Nanobody mutations against a DUF2958 domain-containing protein

The nanobody covers a patch of this protein where strands, loops and short stretches of helix meet, mixing aromatic, aliphatic and charged side chains. All structures and binding effects described here come from calculation, not from experiment.

Target sequence: MTLFFEDEYDQLLENGRNFNEASDDKPVVKLFMTNTNCCWLISEINPEYPEIAFGLCDLGMGFPELGFVDLNELRQARGFFRVLCRDENFEGAYPISVYAEAARNAQRIVTDEASLKEAAIKLKIS

Starting nanobody (VHH): QVQLQESGGGLVQAGGSLRLSCAASGSISSANYMGWYRQAPGKQREFVAISNVRSSLYAGSVKGRFTISRDNAKNTVYLQMNSLEPEDTAVYYCNVQDRSGNYWGQGTQVTVSA

Backbone model:
Amino acid sequence: MTLFFEDEYDQLLENGRNFNEASDDKPVVKLFMTNTNCCWLISEINPEYPEIAFGLCDLGMGFPELGFVDLNELRQARGFFRVLCRDENFEGAYPISVYAEAARNAQRIVTDEASLKEAAIKLKIS
Amino acid sequence: QVQLQESGGGLVQAGGSLRLSCAASGSISSANYMGWYRQAPGKQREFVAISNVRSSLYAGSVKGRFTISRDNAKNTVYLQMNSLEPEDTAVYYCNVQDRSGNYWGQGTQVTVSA
């Protein structure tokens, strides 16, 4: 199963190449693991080691947070009942900081417009 | 244009600790990523730890035992290694990535005896 389309992969690499302290990129891809409460919004991958990604991580324990993701570890965690999937309906609309704030409020990753708009206002993101 | 010099490696018994240092010849405050990688004889270089300005990630085999940190005033990246195991034996390399390039040190040998 392809986790990234070619244009998504290119965008993730570009975000990684341009990352700096002020960076606040939109997430490009949403991943989730079936039969778990785990999901990830990925905004960049490391250009030198593309198996290292960065994004908003929700491990289903009520503490979603920004962090690195080892994509090889995700692939190794797959099993008979656990399939790593790409959410085909996800399109990043806000900077990842807005998704992180909305997730802190909900104690899980959320993508609905109302939650994201409220978080954006709180962060003063235009 | 950044040159990296690792230090702090050596021989240590299993269960021991070492602190690796990576001194940079220039400012590292704008670096996108800073990390530690290692290479055991006959193996490919493997990920150990990476950080950016927001968070850090560790390889599963070292999580809970190793800690990456940095001191911007000294332009230095550190790797604190606790509860060392013989499987940690390798040459450890510092890596810094910024907009201008991808920089590696020459490596420092860590040997953990049983």

On the target, the patch comprises Glu44, Ile52, Phe54 and Gly67 to Asp70 in strands, Phe19 and Asn46 to Tyr49 in loops, and Gly16, Arg17 and Glu73 in helices. Numbering runs sequentially along each chain, without an antibody scheme. Mutations are always in the binder, and each candidate is built from and compared with the current lead, the best design so far.

Problem. The starting nanobody has no reliable placement on the target, so its CDR2 residue Ser55 has no known partners. What does p.Ser55Ala do?

Solution. Predicted affinity rises, and this candidate becomes the current lead. Ala55 rests against the target's Phe68, whose ring probably suits a methyl group better than a hydroxyl.

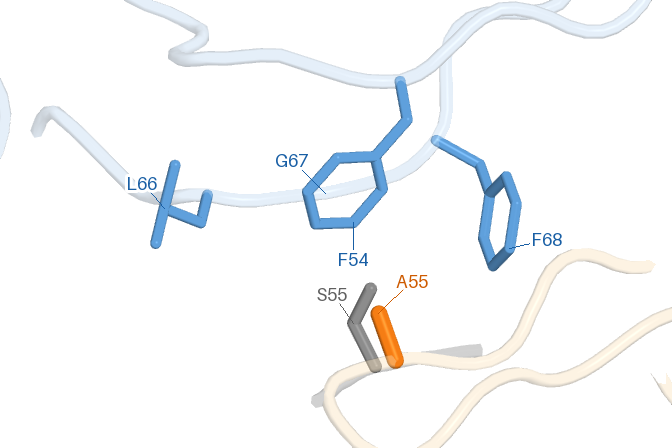
The p.Ser55Ala site near target Phe54 and Phe68, with the old side chain gray, the new one orange and target residues blue. In every panel, a dashed line is a polar contact in that particular model; the description keeps to bonds found in a majority of the models.

Problem. The next candidate combines p.Asn32Gly, p.Ala55Met and p.Arg99Gln. Asn32 in CDR1 lies against target Phe19 and hydrogen-bonds to the backbone of Arg17 and Phe19. Ala55 meets target Phe68, while Arg99 in CDR3 grazes target Asn18 and Asn20. How does the trio fare?

Solution. Predicted affinity falls sharply, no dependable pose remains, and the lead stays. Glycine cannot make the asparagine's side-chain bonds and methionine may crowd Phe68, but their effects cannot be separated.

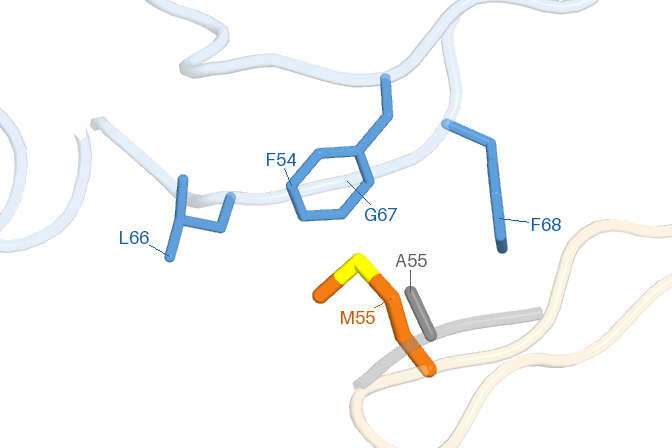
The p.Ala55Met mutation beside target Phe54, Gly67 and Phe68.

Problem. Asn52 in CDR2 touches the target's Phe19, Phe54 and Phe68. What follows from p.Asn52Ser?

Solution. The lead passes to this candidate, as predicted affinity rises. Ser52 keeps only Phe19 and Phe68. However, binder Arg54 trades a hydrogen bond to the target's Ser23 backbone for contact with Phe19 and a salt bridge to Glu44, and binder Trp104 reaches target Glu48. The gain may come from this resettling of neighbors.

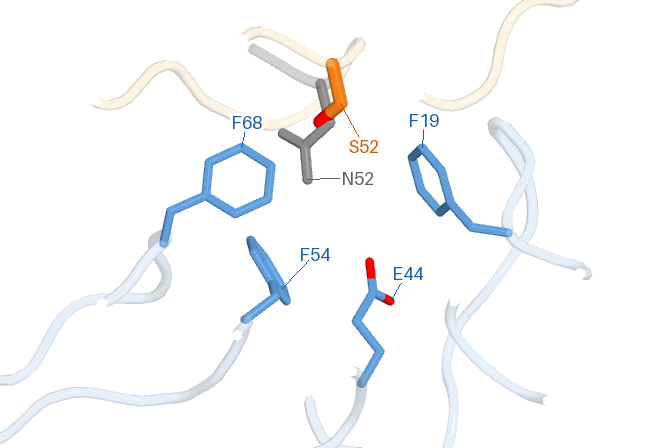
The p.Asn52Ser mutation with target Phe19, Glu44, Phe54 and Phe68.

Problem. Tyr33 in CDR1 contacts target Gly16 and Phe68 and hydrogen-bonds to Glu44. Ile50 in CDR2 sits against target Ile52 and Phe68. What happens with p.Tyr33Ile and p.Ile50Gly together?

Solution. Predicted affinity falls steeply, the placement becomes uncertain, and the pair is dropped. Glycine probably leaves a hole in a hydrophobic contact, though the tyrosine's hydroxyl is lost too.

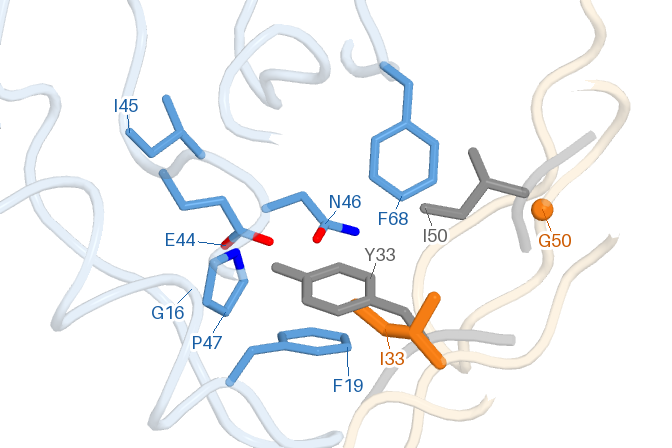
The p.Tyr33Ile and p.Ile50Gly mutations laid onto the earlier pose, near target Gly16, Phe19, Glu44 and Phe68.

Problem. Gln97 in CDR3 hydrogen-bonds to target Asn46. What is the effect of p.Gln97Asn?

Solution. The lead stands, because predicted affinity falls and the pose is no longer trustworthy. Asparagine offers the same amide on a chain one carbon shorter, so reach probably matters here.

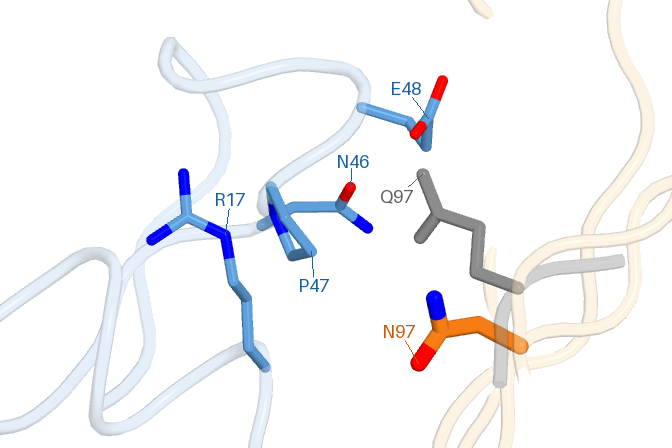
The p.Gln97Asn mutation near target Arg17, Asn46, Pro47 and Glu48.

Problem. In CDR2, Ser52 touches target Phe19 and Phe68, while Arg54 lies along target Phe19 and Phe54 and pairs with Glu44. How do p.Ser52Phe and p.Arg54Leu perform together?

Solution. Predicted affinity falls a long way, leaving no credible pose, and neither is kept. Phenylalanine may be too bulky and leucine cannot form the salt bridge; either could be responsible.

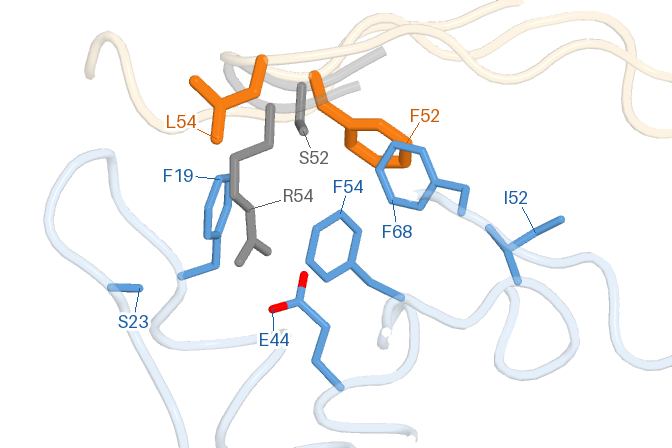
The p.Ser52Phe and p.Arg54Leu mutations laid onto the earlier pose, near target Phe19, Glu44, Phe54 and Phe68.

Problem. Leu57 in CDR2 contacts target Ile52, Phe68 and Asp70. What does p.Leu57Lys bring?

Solution. Predicted affinity holds about level, so the lead keeps leucine. Lys57 retains Phe68, loses the other two contacts and forms a salt bridge with target Glu73. The new charge pair seems to offset the lost packing.

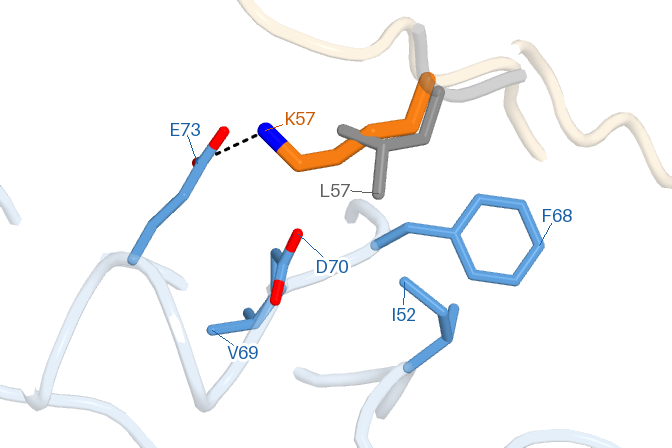
The p.Leu57Lys mutation with target Ile52, Phe68, Asp70 and Glu73.

Problem. Binder Arg54 contacts target Phe19, Phe54 and Glu44. How does p.Arg54Tyr compare?

Solution. There is a large fall in predicted affinity, with no reliable pose, and arginine stays. A ring might seem suited to two phenylalanines, but the site apparently needs a flexible chain that delivers positive charge to Glu44.

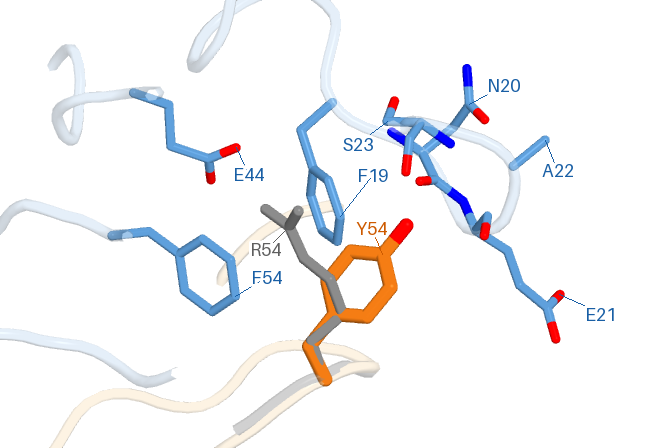
The p.Arg54Tyr mutation laid onto the earlier pose, near target Phe19, Glu44 and Phe54.

Problem. Binder Ser52 sits against target Phe19 and Phe68. What comes of p.Ser52Thr?

Solution. One added methyl group makes predicted affinity fall sharply and leaves the placement in doubt, so serine remains. Threonine branches right beside the backbone, which may crowd the rings or distort the binder's loop.

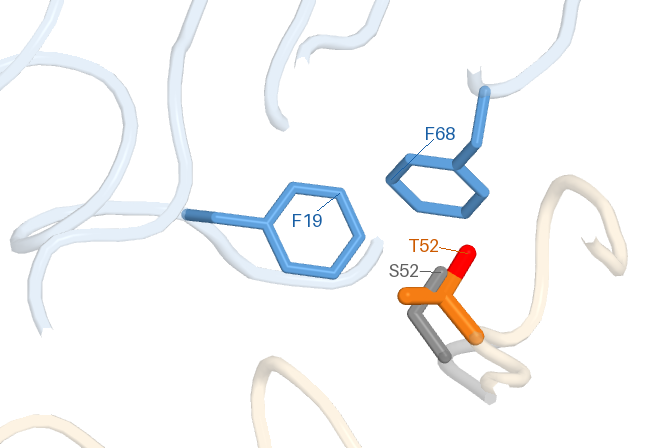
The p.Ser52Thr mutation beside target Phe19 and Phe68.

Problem. Asn102 in CDR3 both rests against and hydrogen-bonds to target Glu48. What does p.Asn102Gly do?

Solution. Predicted affinity rises, giving a new lead. Gly102 only brushes Glu48, but binder Gln97 now leans on that glutamate and Trp104 switches from packing against it to a hydrogen bond. Binder Leu57 loses target Ile52. Removing the side chain perhaps lets neighbors fit better around Glu48.

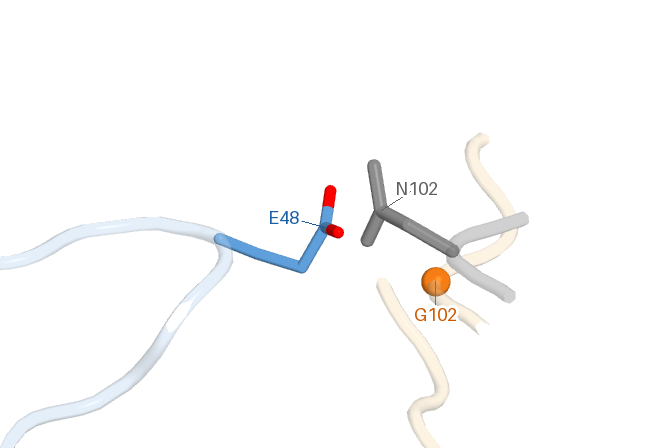
The p.Asn102Gly mutation beside target Glu48.

Problem. Binder Arg99 now skims target Arg17 and Asn20. How does p.Arg99Ser fare?

Solution. Predicted affinity is essentially unchanged, as is the lead. Ser99 has no lasting target partner, and binder Val53 loses target Glu21. Position 99 seems to contribute little.

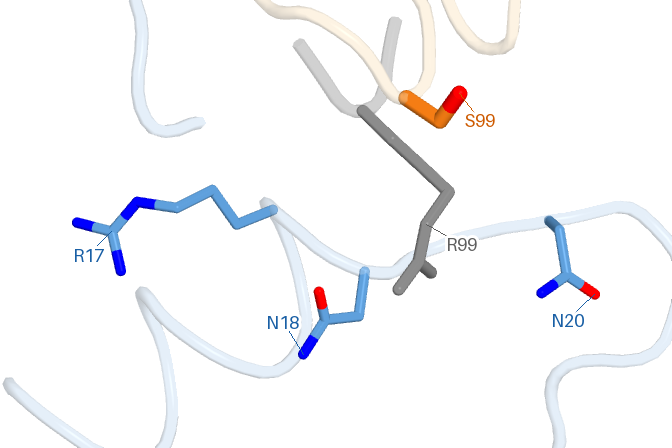
The p.Arg99Ser mutation near target Arg17, Asn18 and Asn20.

Problem. Ala31 in CDR1 makes no consistent contact with the target. What follows from p.Ala31Asn?

Solution. Predicted affinity falls, and alanine stays. Asn31 meets target Asn20 and bonds to the Glu21 backbone, while binder Tyr33 and Gln97 pick up target Asn46 and Pro47, respectively. But binder Asn32 loses both its packing and its bond with target Phe19, and Gln97 loses its bond to Asn46. The new contacts apparently displace more useful ones.

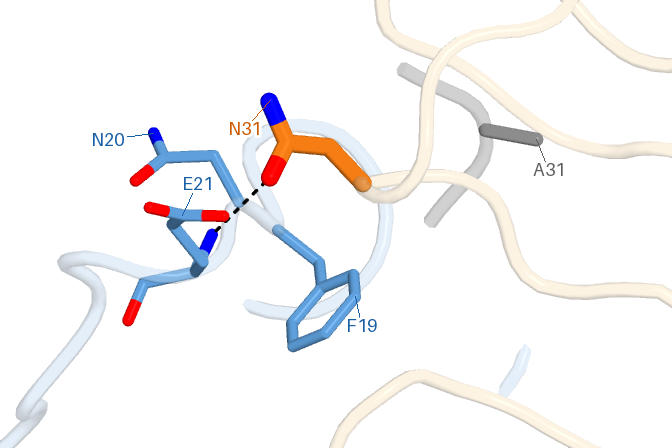
The p.Ala31Asn mutation near target Phe19, Asn20 and Glu21, with the old binder laid onto the new pose.

Problem. Binder Ser52 touches target Phe19 and Phe68; binder Gln97 bonds to target Asn46 and leans on Glu48. What happens with p.Ser52Asp plus p.Gln97Arg?

Solution. Both enter the lead, since predicted affinity rises. Asp52, unbranched beside the backbone like serine, keeps both rings. Arg97 spans target Arg17, Pro47 and Glu48, forming a salt bridge with Glu48 despite the nearby like charge of Arg17. Binder Tyr33 leaves target Glu44 and Phe68 to bond with Asn46 and Glu48, and Trp104 loses its Glu48 bond. The salt bridge is a plausible cause, but neither mutation is tested alone.

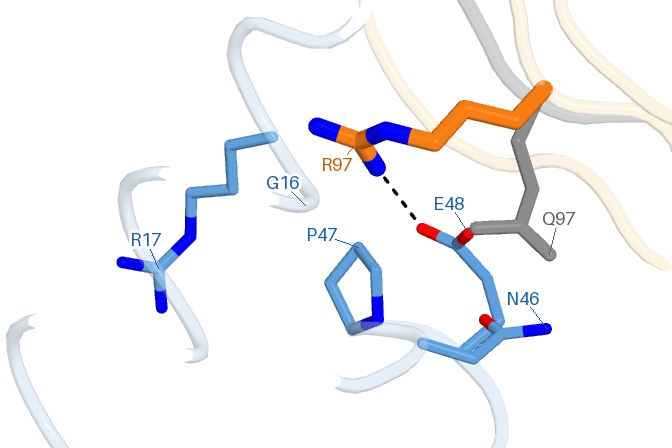
The p.Gln97Arg mutation with target Arg17, Asn46, Pro47 and Glu48.

Problem. In this lead, binder Arg54 still engages target Phe19, Phe54 and Glu44. How does p.Arg54Tyr behave here?

Solution. Again predicted affinity falls heavily, no convincing pose emerges, and the mutation is discarded. Two backgrounds now suggest that a neutral ring cannot replace this charge pair.

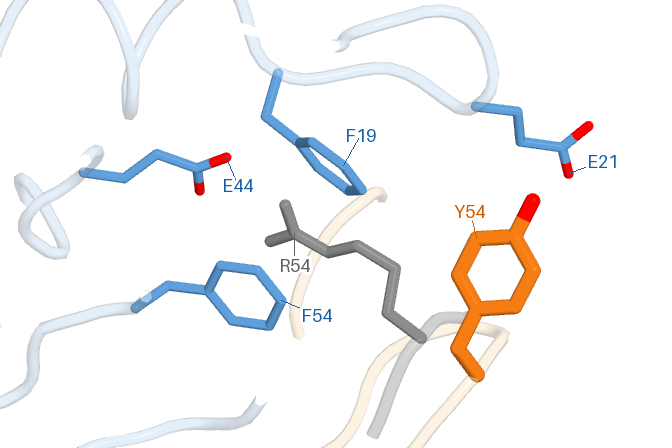
The p.Arg54Tyr mutation laid onto the earlier pose, near target Phe19, Glu21, Glu44 and Phe54.

Problem. Binder Ala31 still has no regular target partner. What does p.Ala31Asn do in this lead?

Solution. Predicted affinity barely moves, and the lead is retained. Asn31 contacts target Asn20 and Glu21, bonding to the latter's backbone. Binder Asn32 again loses target Phe19, and Tyr33 shifts a hydrogen bond from target Asn46 to Glu44. The trade may cost less now because the lead has no Gln97 bond to lose.

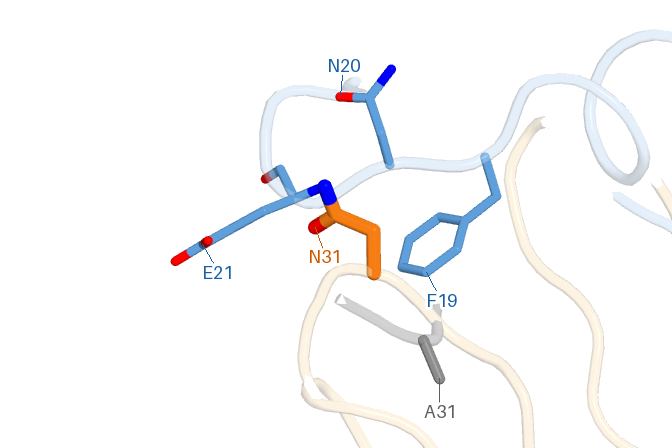
The p.Ala31Asn mutation beside target Phe19, Asn20 and Glu21, with the old binder laid onto the new pose.

Problem. Binder Tyr33 rests on target Asn46 and bonds to it and Glu48. Ser56 in CDR2 grazes target Phe68, and binder Arg99 has no persistent partner. What results from p.Tyr33Ile, p.Ser56Thr and p.Arg99Ser together?

Solution. Predicted affinity rises, and all three are carried forward. Ile33 gives up the hydrogen bonds for hydrophobic contact with target Phe19, Thr56 still only skirts Phe68, and Ser99 stays clear. Ile33 changes the contacts most, although its share is not isolated. Its acceptance here casts suspicion on p.Ile50Gly in the earlier pair, though the background has changed.

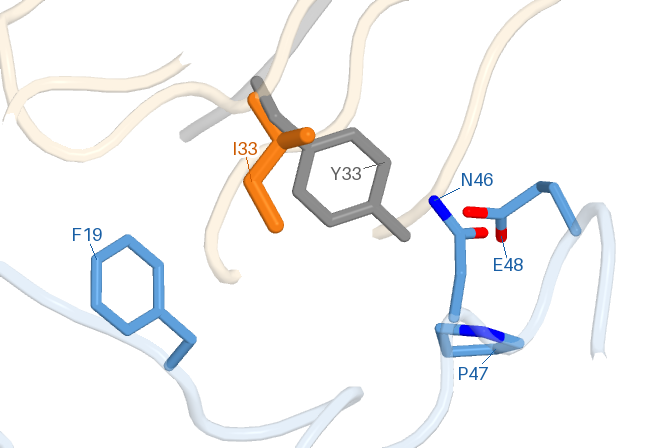
The p.Tyr33Ile mutation with target Phe19, Asn46, Pro47 and Glu48.

This candidate is the best overall, with a confidently modelled interface and predicted affinity far above the start. It carries p.Tyr33Ile, p.Asn52Asp, p.Ser55Ala, p.Ser56Thr, p.Gln97Arg, p.Arg99Ser and p.Asn102Gly.

Final nanobody: QVQLQESGGGLVQAGGSLRLSCAASGSISSANIMGWYRQAPGKQREFVAISDVRATLYAGSVKGRFTISRDNAKNTVYLQMNSLEPEDTAVYYCNVRDSSGGYWGQGTQVTVSA

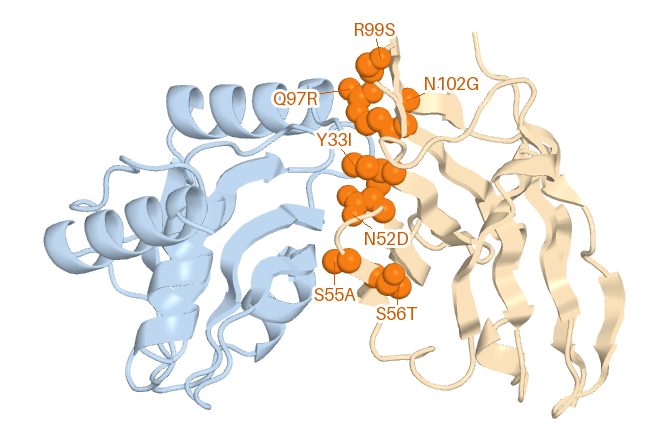
The whole final complex, with the target pale blue, the binder pale orange and side chains that differ from the start as orange spheres.

The predictions favor a binder that covers the target's aromatic rings and pairs with its glutamates. Aliphatic Ile33, Ile50, Ala55 and Leu57 cover target Phe19, Ile52 and Phe68, while position 52 suits compact serine or aspartate. Arg54 answers target Glu44, and long, positive Arg97 answers Glu48, helped by Asn95, Trp104 and a space-saving glycine at 102. In the unmutated framework, Tyr37, Arg45 and Phe47 hold target Tyr49, and Gly60 bonds to Glu73.

The predictions argue against replacing Arg54 with a neutral side chain, branching position 52 with threonine or shortening position 97. Glycine at 32 or 50 and bulk at 52 or 55 are suspect, though seen only in combinations. Positions 57 and 99 tolerate the single swaps tried, while asparagine at 31 adds contacts at a neighbor's expense and brings no predicted gain.